# Side-chain replacements in a minibinder against a rhodanese domain

The target is a rhodanese domain-containing protein from Cytophagia.

Target sequence: MQKNTFTDISLSEMQQLRSNTDTVVVDVRESWEFEEFNEGGINIPLADIRQKRDLLDPFQTIIVICTNGVRSKVAAMDYCRVPEWADKKILHVKGGIIESV

Starting binder sequence: HITLREARRRIIDLQDRIYEIFLENGGEKIIEEGEDEGFQLFLDVVDRVFSRLYRIVERIFEILQ

Computed backbone of the complex, before any changes:
């Protein structure tokens, strides 16, 4: 099987792409971070990403985000390892969300 | 002189540094091994340690109120 890879995108690109119904945004920050503020999508804390993988099965494009790109990079690499997802587009928001407050 | 929000942010910064160290020191290979319990164990340990730190810091700020 060919190894999948992820592509870095900007926050602005994420906002443009997410309007597609086959695209999901996954925020891998802790729940309290997401509750404080977020850019939408679904929140799957990094430690839970393998346990909650099935939530993402229906989507053809997965965009992964966190605060500064560190946790989301780990998640994106793990998502690229899923054999059933070899055809999915894995996108990573490089640099993450800039906290506004 | 720092707020609870600032204290939480400092703990997250340390947590992120741990993930950076993981990636810099062979973490990519651990992830690439797929269903290996090693990656999940690493995530669980980090989560447990930092969850406790958040609770301690939150308690300190409650006492100082």

All structures here are modeled, so every effect on binding is a prediction, not a measurement.

1. The first candidate carries the binder replacements I31->V + G34->E + F39->Q + Q40->L, and its predicted binding is far weaker than that of the template, the best design so far. In the template, I31 rests against the target's M77 and D78, and F39 against its R50, V74 and D78. The G34 backbone hydrogen-bonds to target R50, and Q40 to the backbone of target A47. The candidate cannot be placed reliably, perhaps because it gives up both nonpolar bulk and a hydrogen-bonding side chain.

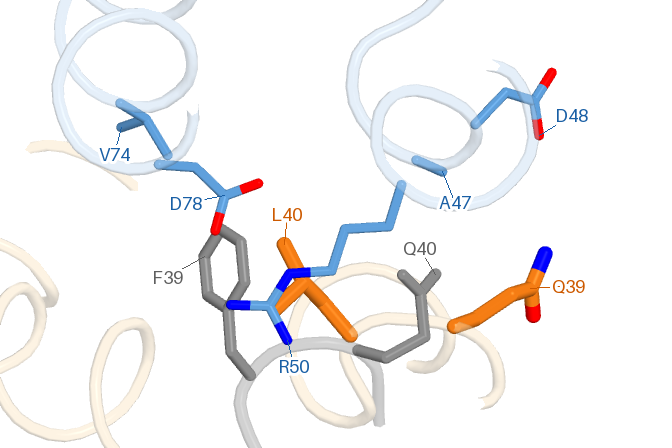
F39->Q and Q40->L laid onto the template's pose, with old side chains in gray, new ones in orange, and target A47, R50, V74 and D78 in blue. Throughout, dashed lines are the polar contacts of just the one model drawn; the text follows the consensus of the predictions, so the two can differ.

2. The predicted outcome of Y19->Q + E33->I + E35->D + L43->M is a loss of binding. The binder's E33 and E35 have little or no contact, whereas Y19 lies against target L46 and R71, and L43 against target L46 and A47. No dependable pose emerges. Disturbing the nonpolar cover over L46 is a plausible cause.

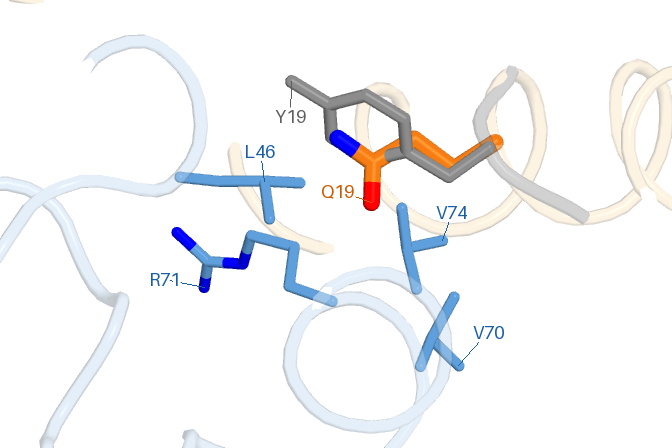
Y19->Q beside target L46, V70, R71 and V74.

3. With R5->E + R8->K, predicted affinity holds, and the template stays. The salt bridge from R5 to target E36 gives way to a pairing of like charges, while K8 leans on target W32 as R8 did. Elsewhere, target R81 trades a hydrogen bond with binder E32 for a salt bridge with binder D36. The bridge at position 5 appears dispensable.

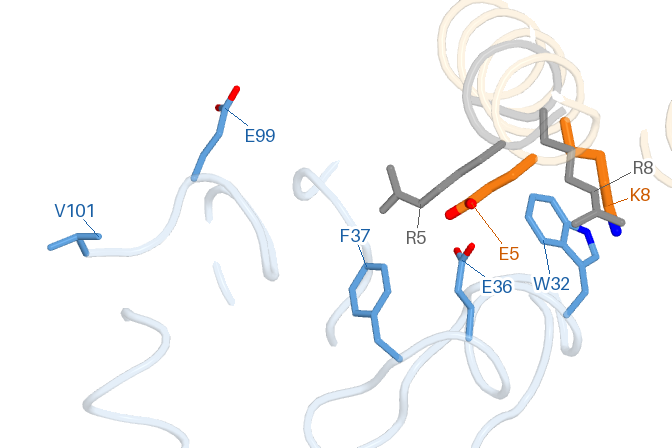
R5->E and R8->K near target W32, E36 and F37.

4. When Q15->Y + Y19->N is tried, modeled binding drops. Y15 settles against target R71, but the short, polar N19 only grazes L46 and R71, the target residues that tyrosine covered. New salt bridges to target E36 and K73 accompany lost packing by binder I12, D16 and I31. The missing ring at 19 may cost more than the new ring at 15 returns.

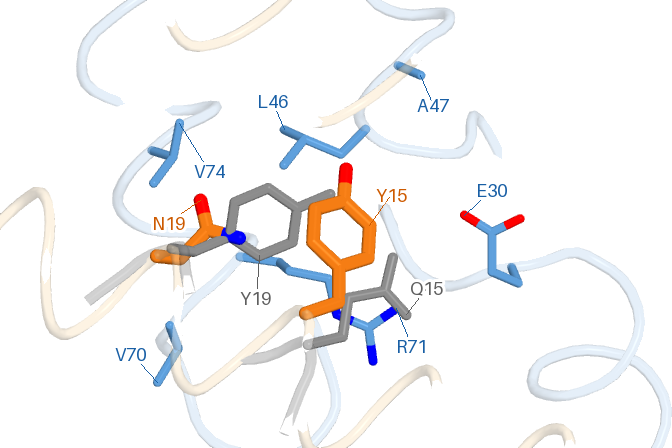
Q15->Y and Y19->N among target E30, L46, V70 and R71.

5. I12->M + L23->V + D36->G + F39->G is predicted to weaken binding sharply, and no reliable pose is found. In the template, I12 meets target W32, E33 and R71, L23 meets target V74 and M77, and the D36 backbone bonds to target R50. Shrinking L23 and removing the F39 ring probably uncovers target V74, and two glycines may also loosen the third helix.

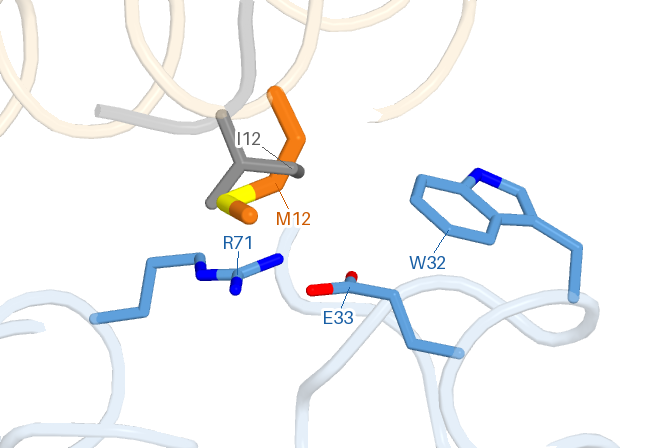
I12->M near target W32, E33 and R71.

6. With R8->K alone, predicted affinity is neither gained nor lost, so the template is unchanged. Both side chains have a long aliphatic stem and a positive tip, and both lie against target W32. Arginine's guanidinium group seems unnecessary here.

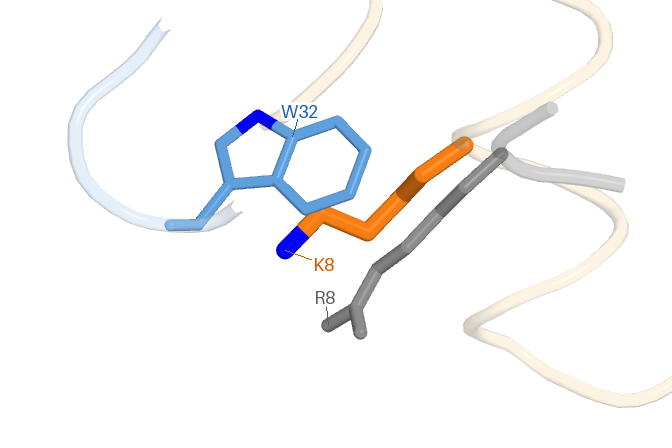
R8->K next to target W32.

7. The F39->E candidate is predicted to bind more weakly than the template, and its placement is uncertain. This single replacement shows that position 39 matters. Phenylalanine spans target R50, V74 and D78. Glutamate could in principle pair with R50, but it would also bring charge against nonpolar V74 and acidic D78, a likely mismatch.

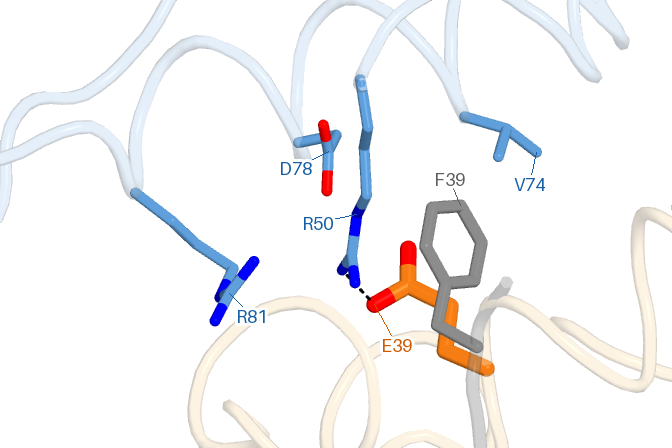
F39->E among target R50, V74, D78 and R81.

8. The computed outcome of R5->Q + E20->M + E28->Q + E32->K is a loss of binding. M20 and Q28 keep their predecessors' contacts with target V70 and M77, while Q5 forfeits the bridge to target E36, which seemed dispensable earlier. K32 loses the salt bridge to target K3 and nearly all contact with target R81, and binder L43 leaves target A47. A positive charge facing basic residues may contribute, though its effect is not isolated.

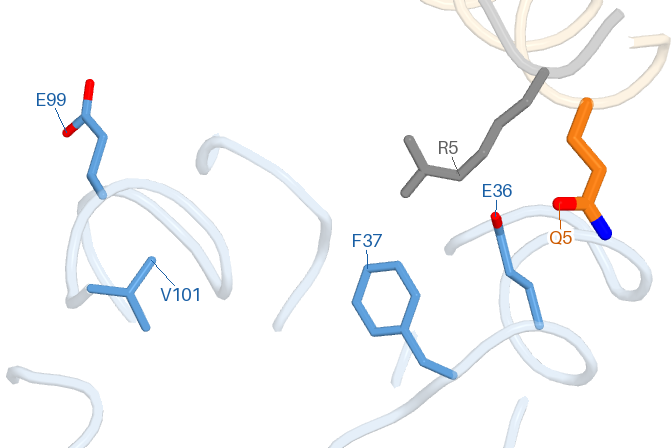
R5->Q near target E36 and F37.

9. As a result of R5->N + D16->G + G34->K + D47->E, predicted affinity decreases. N5 still hydrogen-bonds to target E36, and E47 still touches target A47. Glycine, however, erases the hydrogen bond from D16 to target N68 and its salt bridge to target R71. K34 loses the backbone bond to target R50 and sits near target R81, another positive charge. Either of these changes could account for the decline.

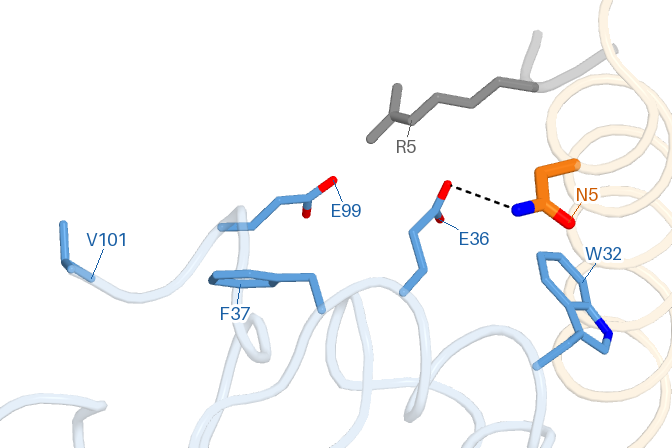
R5->N near target W32, E36 and F37.

10. When R8->K + I12->T + E32->L + D47->H is tried, modeled binding rises, and all four replacements enter the template. D47 sat near the like charge of target E30, whereas H47 hydrogen-bonds to that residue, as binder Q15 now does too. K8 stays on target W32. T12 only brushes the isoleucine's former partners, and L32 gives up the bonds to target K3 and R81. Turning repulsion into hydrogen bonding at E30 is an attractive explanation, but the replacements share the credit.

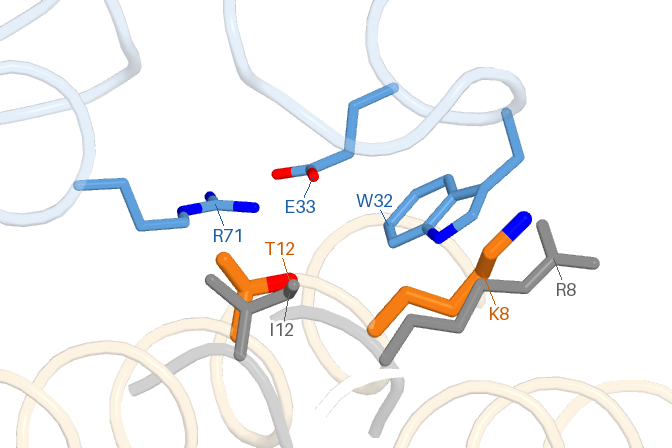
I12->T and R8->K beside target W32, E33 and R71.

11. F61->H is predicted to strengthen binding and is carried forward. Neither side chain makes steady contact with the target, so any effect is presumably indirect. The first helix adjusts its contacts: I11 takes over from K8 against target W32, and T12 and Q15 hydrogen-bond to target E33 and R71, respectively. D16 loses its hydrogen bond to target N68 and its packing on target V70.

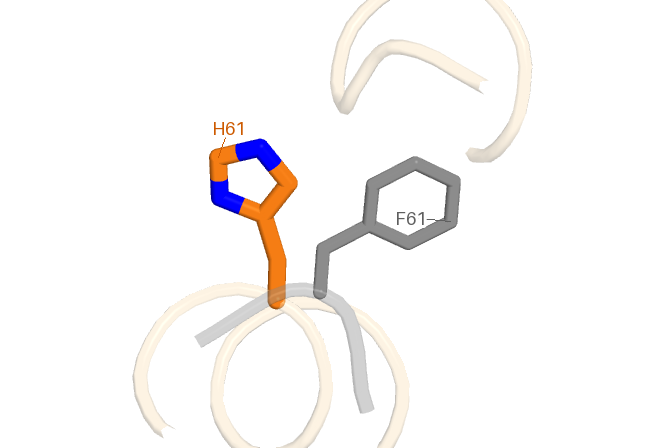
F61->H, with no target residue close enough to draw.

12. With D16->N, expected affinity is neither gained nor lost, and D16 stays. Aspartate touches target N68 and forms a salt bridge with target R71, while asparagine offers R71 a hydrogen bond instead. A polar partner for this arginine seems sufficient, even without a charge.

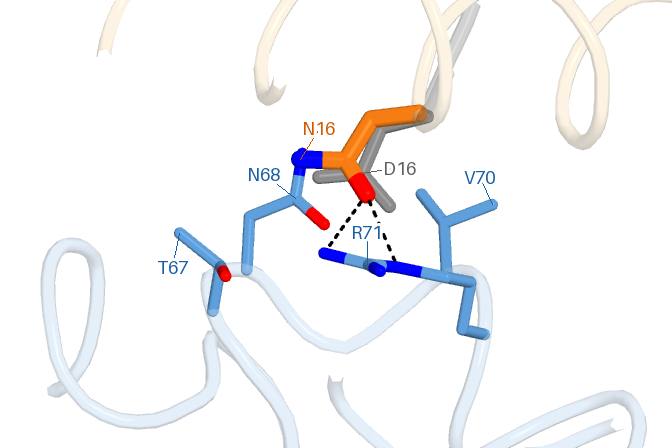
D16->N near target T67, N68, V70 and R71.

13. The Q15->Y candidate is predicted to bind on par with the template and is not adopted. Glutamine hydrogen-bonds to target E30 and R71. Tyrosine keeps the bond to E30 and lays its ring against both, perhaps offsetting the lost bond with packing. This tolerance points to Y19->N as the costly part of candidate 4, although the template has since changed.

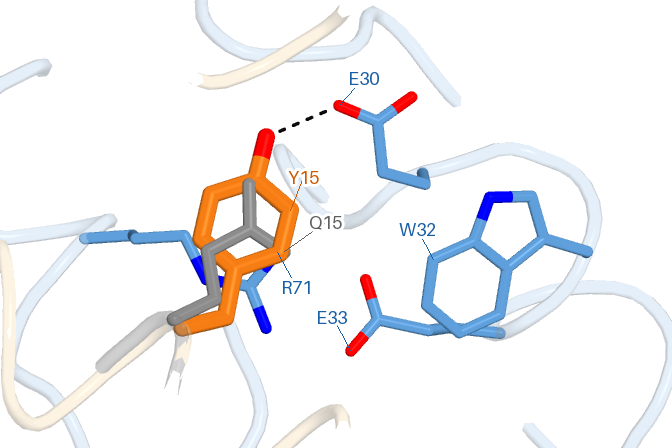
Q15->Y among target E30, W32, E33 and R71.

14. The predicted outcome of I11->L + E20->Q is a gain in binding, and the pair joins the template. I11 rested on target W32 and E20 on target V70, yet their successors make only glancing contact. The contacts therefore do not explain the gain. Leucine generally suits a helix better than isoleucine does, which might help.

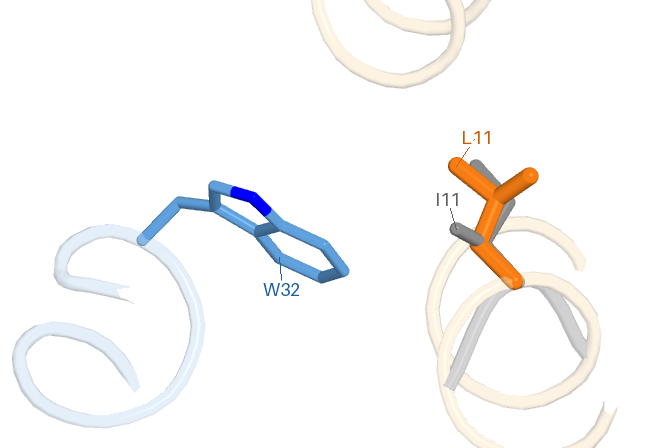
I11->L next to target W32.

15. As a result of R5->L + K8->M + T12->V + Y19->M, predicted affinity decreases steeply. Position 5 scarcely reaches target E36 either way. M8 exchanges the salt bridge that K8 now makes with target E36 for packing on target W32, and V12 lacks the hydroxyl that bonded to target E33. M19 covers target L46, V70 and V74 but leaves target R71, as does binder Q15. Added nonpolar contact seems a poor substitute for the partners of these charged residues.

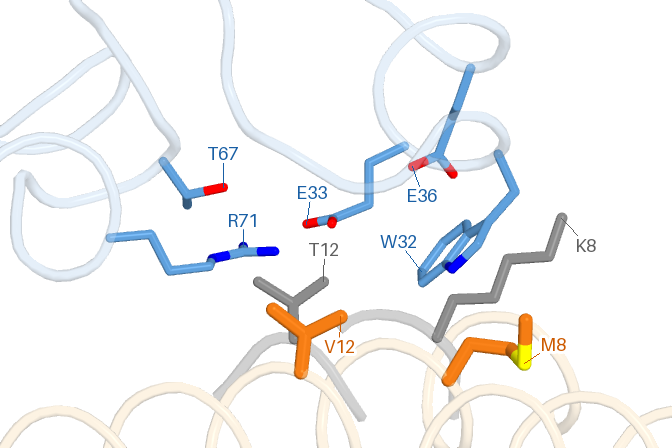
T12->V and K8->M near target W32, E33, E36 and R71.

16. When L32->M is tried, modeled binding holds steady, so leucine remains. Both side chains rest on target M77, and losing the backbone hydrogen bond that L32 now makes to target R81 has no evident cost. This site appears to accept either nonpolar shape.

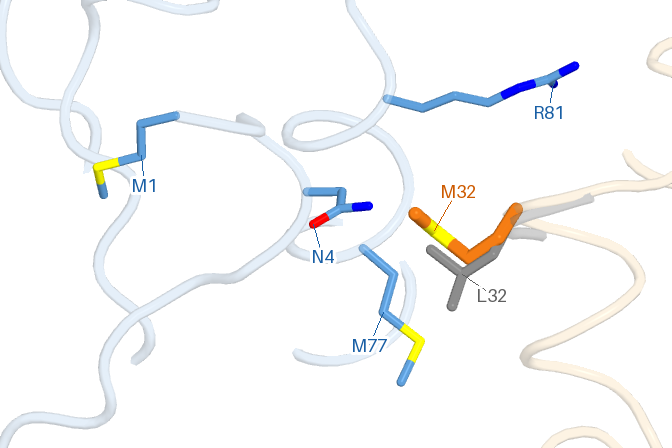
L32->M beside target M77 and R81.

17. R59->A is predicted to leave binding as it is, and the template keeps R59. Neither residue contacts the target steadily, and alanine fits well in a helix, so a neutral result is reasonable.

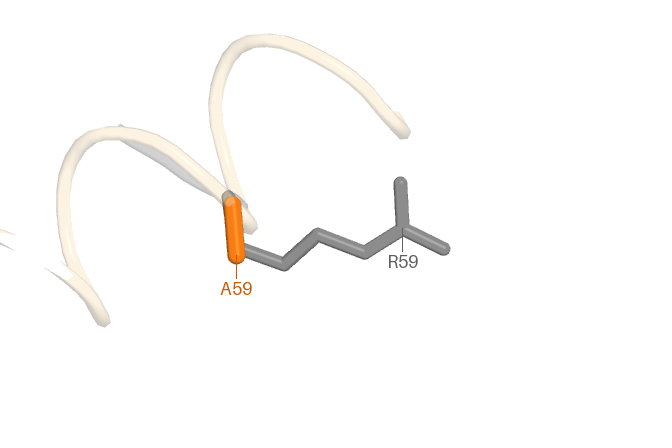
R59->A, with no target residue close enough to draw.

18. With Y19->V + L32->E, a great deal of predicted affinity is lost. V19 touches target V70 and R71 but no longer reaches target L46. E32 stays against target M77, without the backbone bond to target R81. Since methionine shed that bond harmlessly, suspicion falls more on the small, branched valine.

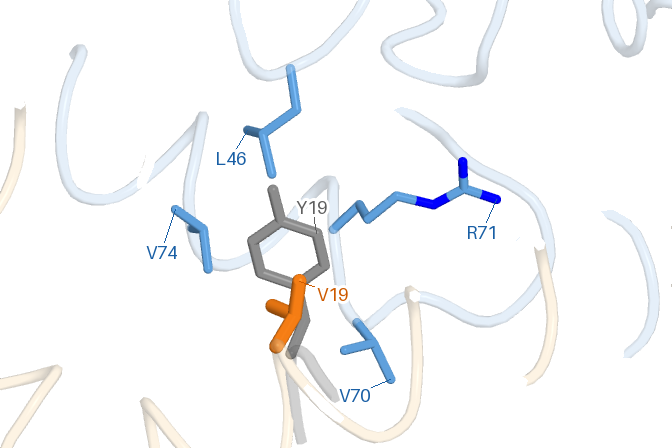
Y19->V among target L46, V70, R71 and V74.

19. The F22->W + L32->E candidate is predicted to bind about as well as the template and is not adopted. W22 reaches target V74, where F22 had no steady contact, and E32 again rests on target M77. Binder I31 loses contact with target D78, and binder D36 loses its bridge to target R81. Unless tryptophan masks a penalty, glutamate is tolerated at 32, which further implicates Y19->V in the previous loss.

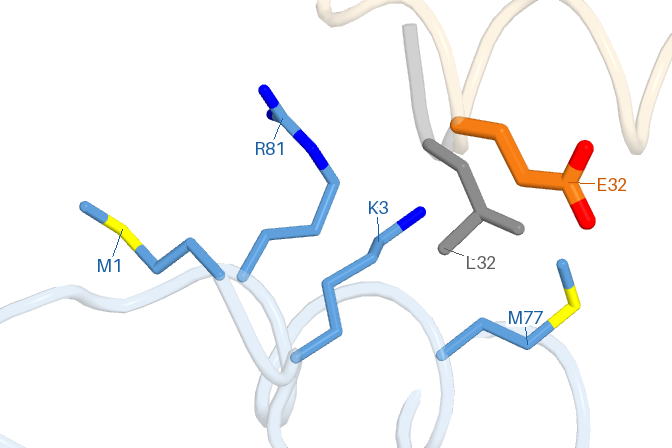
L32->E near target K3, M77 and R81.

The best design overall is candidate 14, which carries R8->K + I11->L + I12->T + E20->Q + E32->L + D47->H + F61->H. It is predicted to bind far better than the starting binder, with a confidently modeled interface.

Final binder sequence: HITLREAKRRLTDLQDRIYQIFLENGGEKIILEGEDEGFQLFLDVVHRVFSRLYRIVERIHEILQ

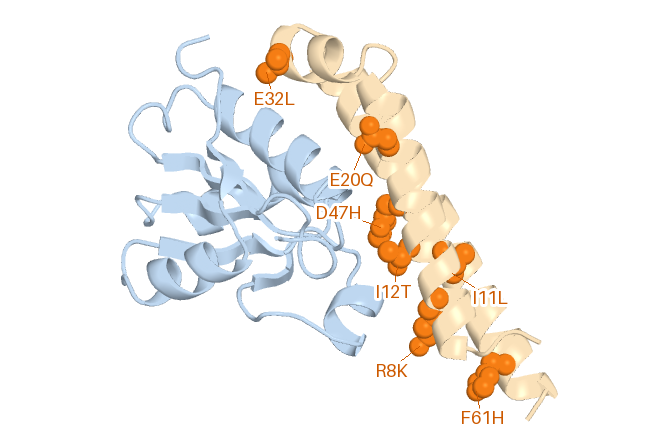
The final complex, with the target in pale blue, the binder in pale orange, and side chains that differ from the start as orange spheres.

For this target, the predictions favor a nonpolar center bordered by polar partners. The binder's aromatic F39 and Y19, supported by L23, I31 and L43, cover the target's L46, A47, V74 and M77. Position 39 is the one shown to matter by a single replacement, and every candidate lacking Y19 fares worse, though always with other changes present.

Around this center, the favored design places hydrogen-bonding side chains at 12, 15 and 47 for the target's E33 and E30, and aspartate or asparagine at 16 for its R71. Binder K8, E28 and D36 form salt bridges with target E36, K73 and R50/R81, respectively, while Q40 bonds to the backbone of target A47 and Y54 rests on target W32. Positions 5, 32 and 59 tolerate some variety, and histidine is preferred to phenylalanine at 61 despite making no steady contact.

The predictions argue against shrinking either central ring, putting an acid at 39, or making the polar contacts of the first helix nonpolar. More tentatively, they discourage an acid facing the target's E30 and lysine near its R81.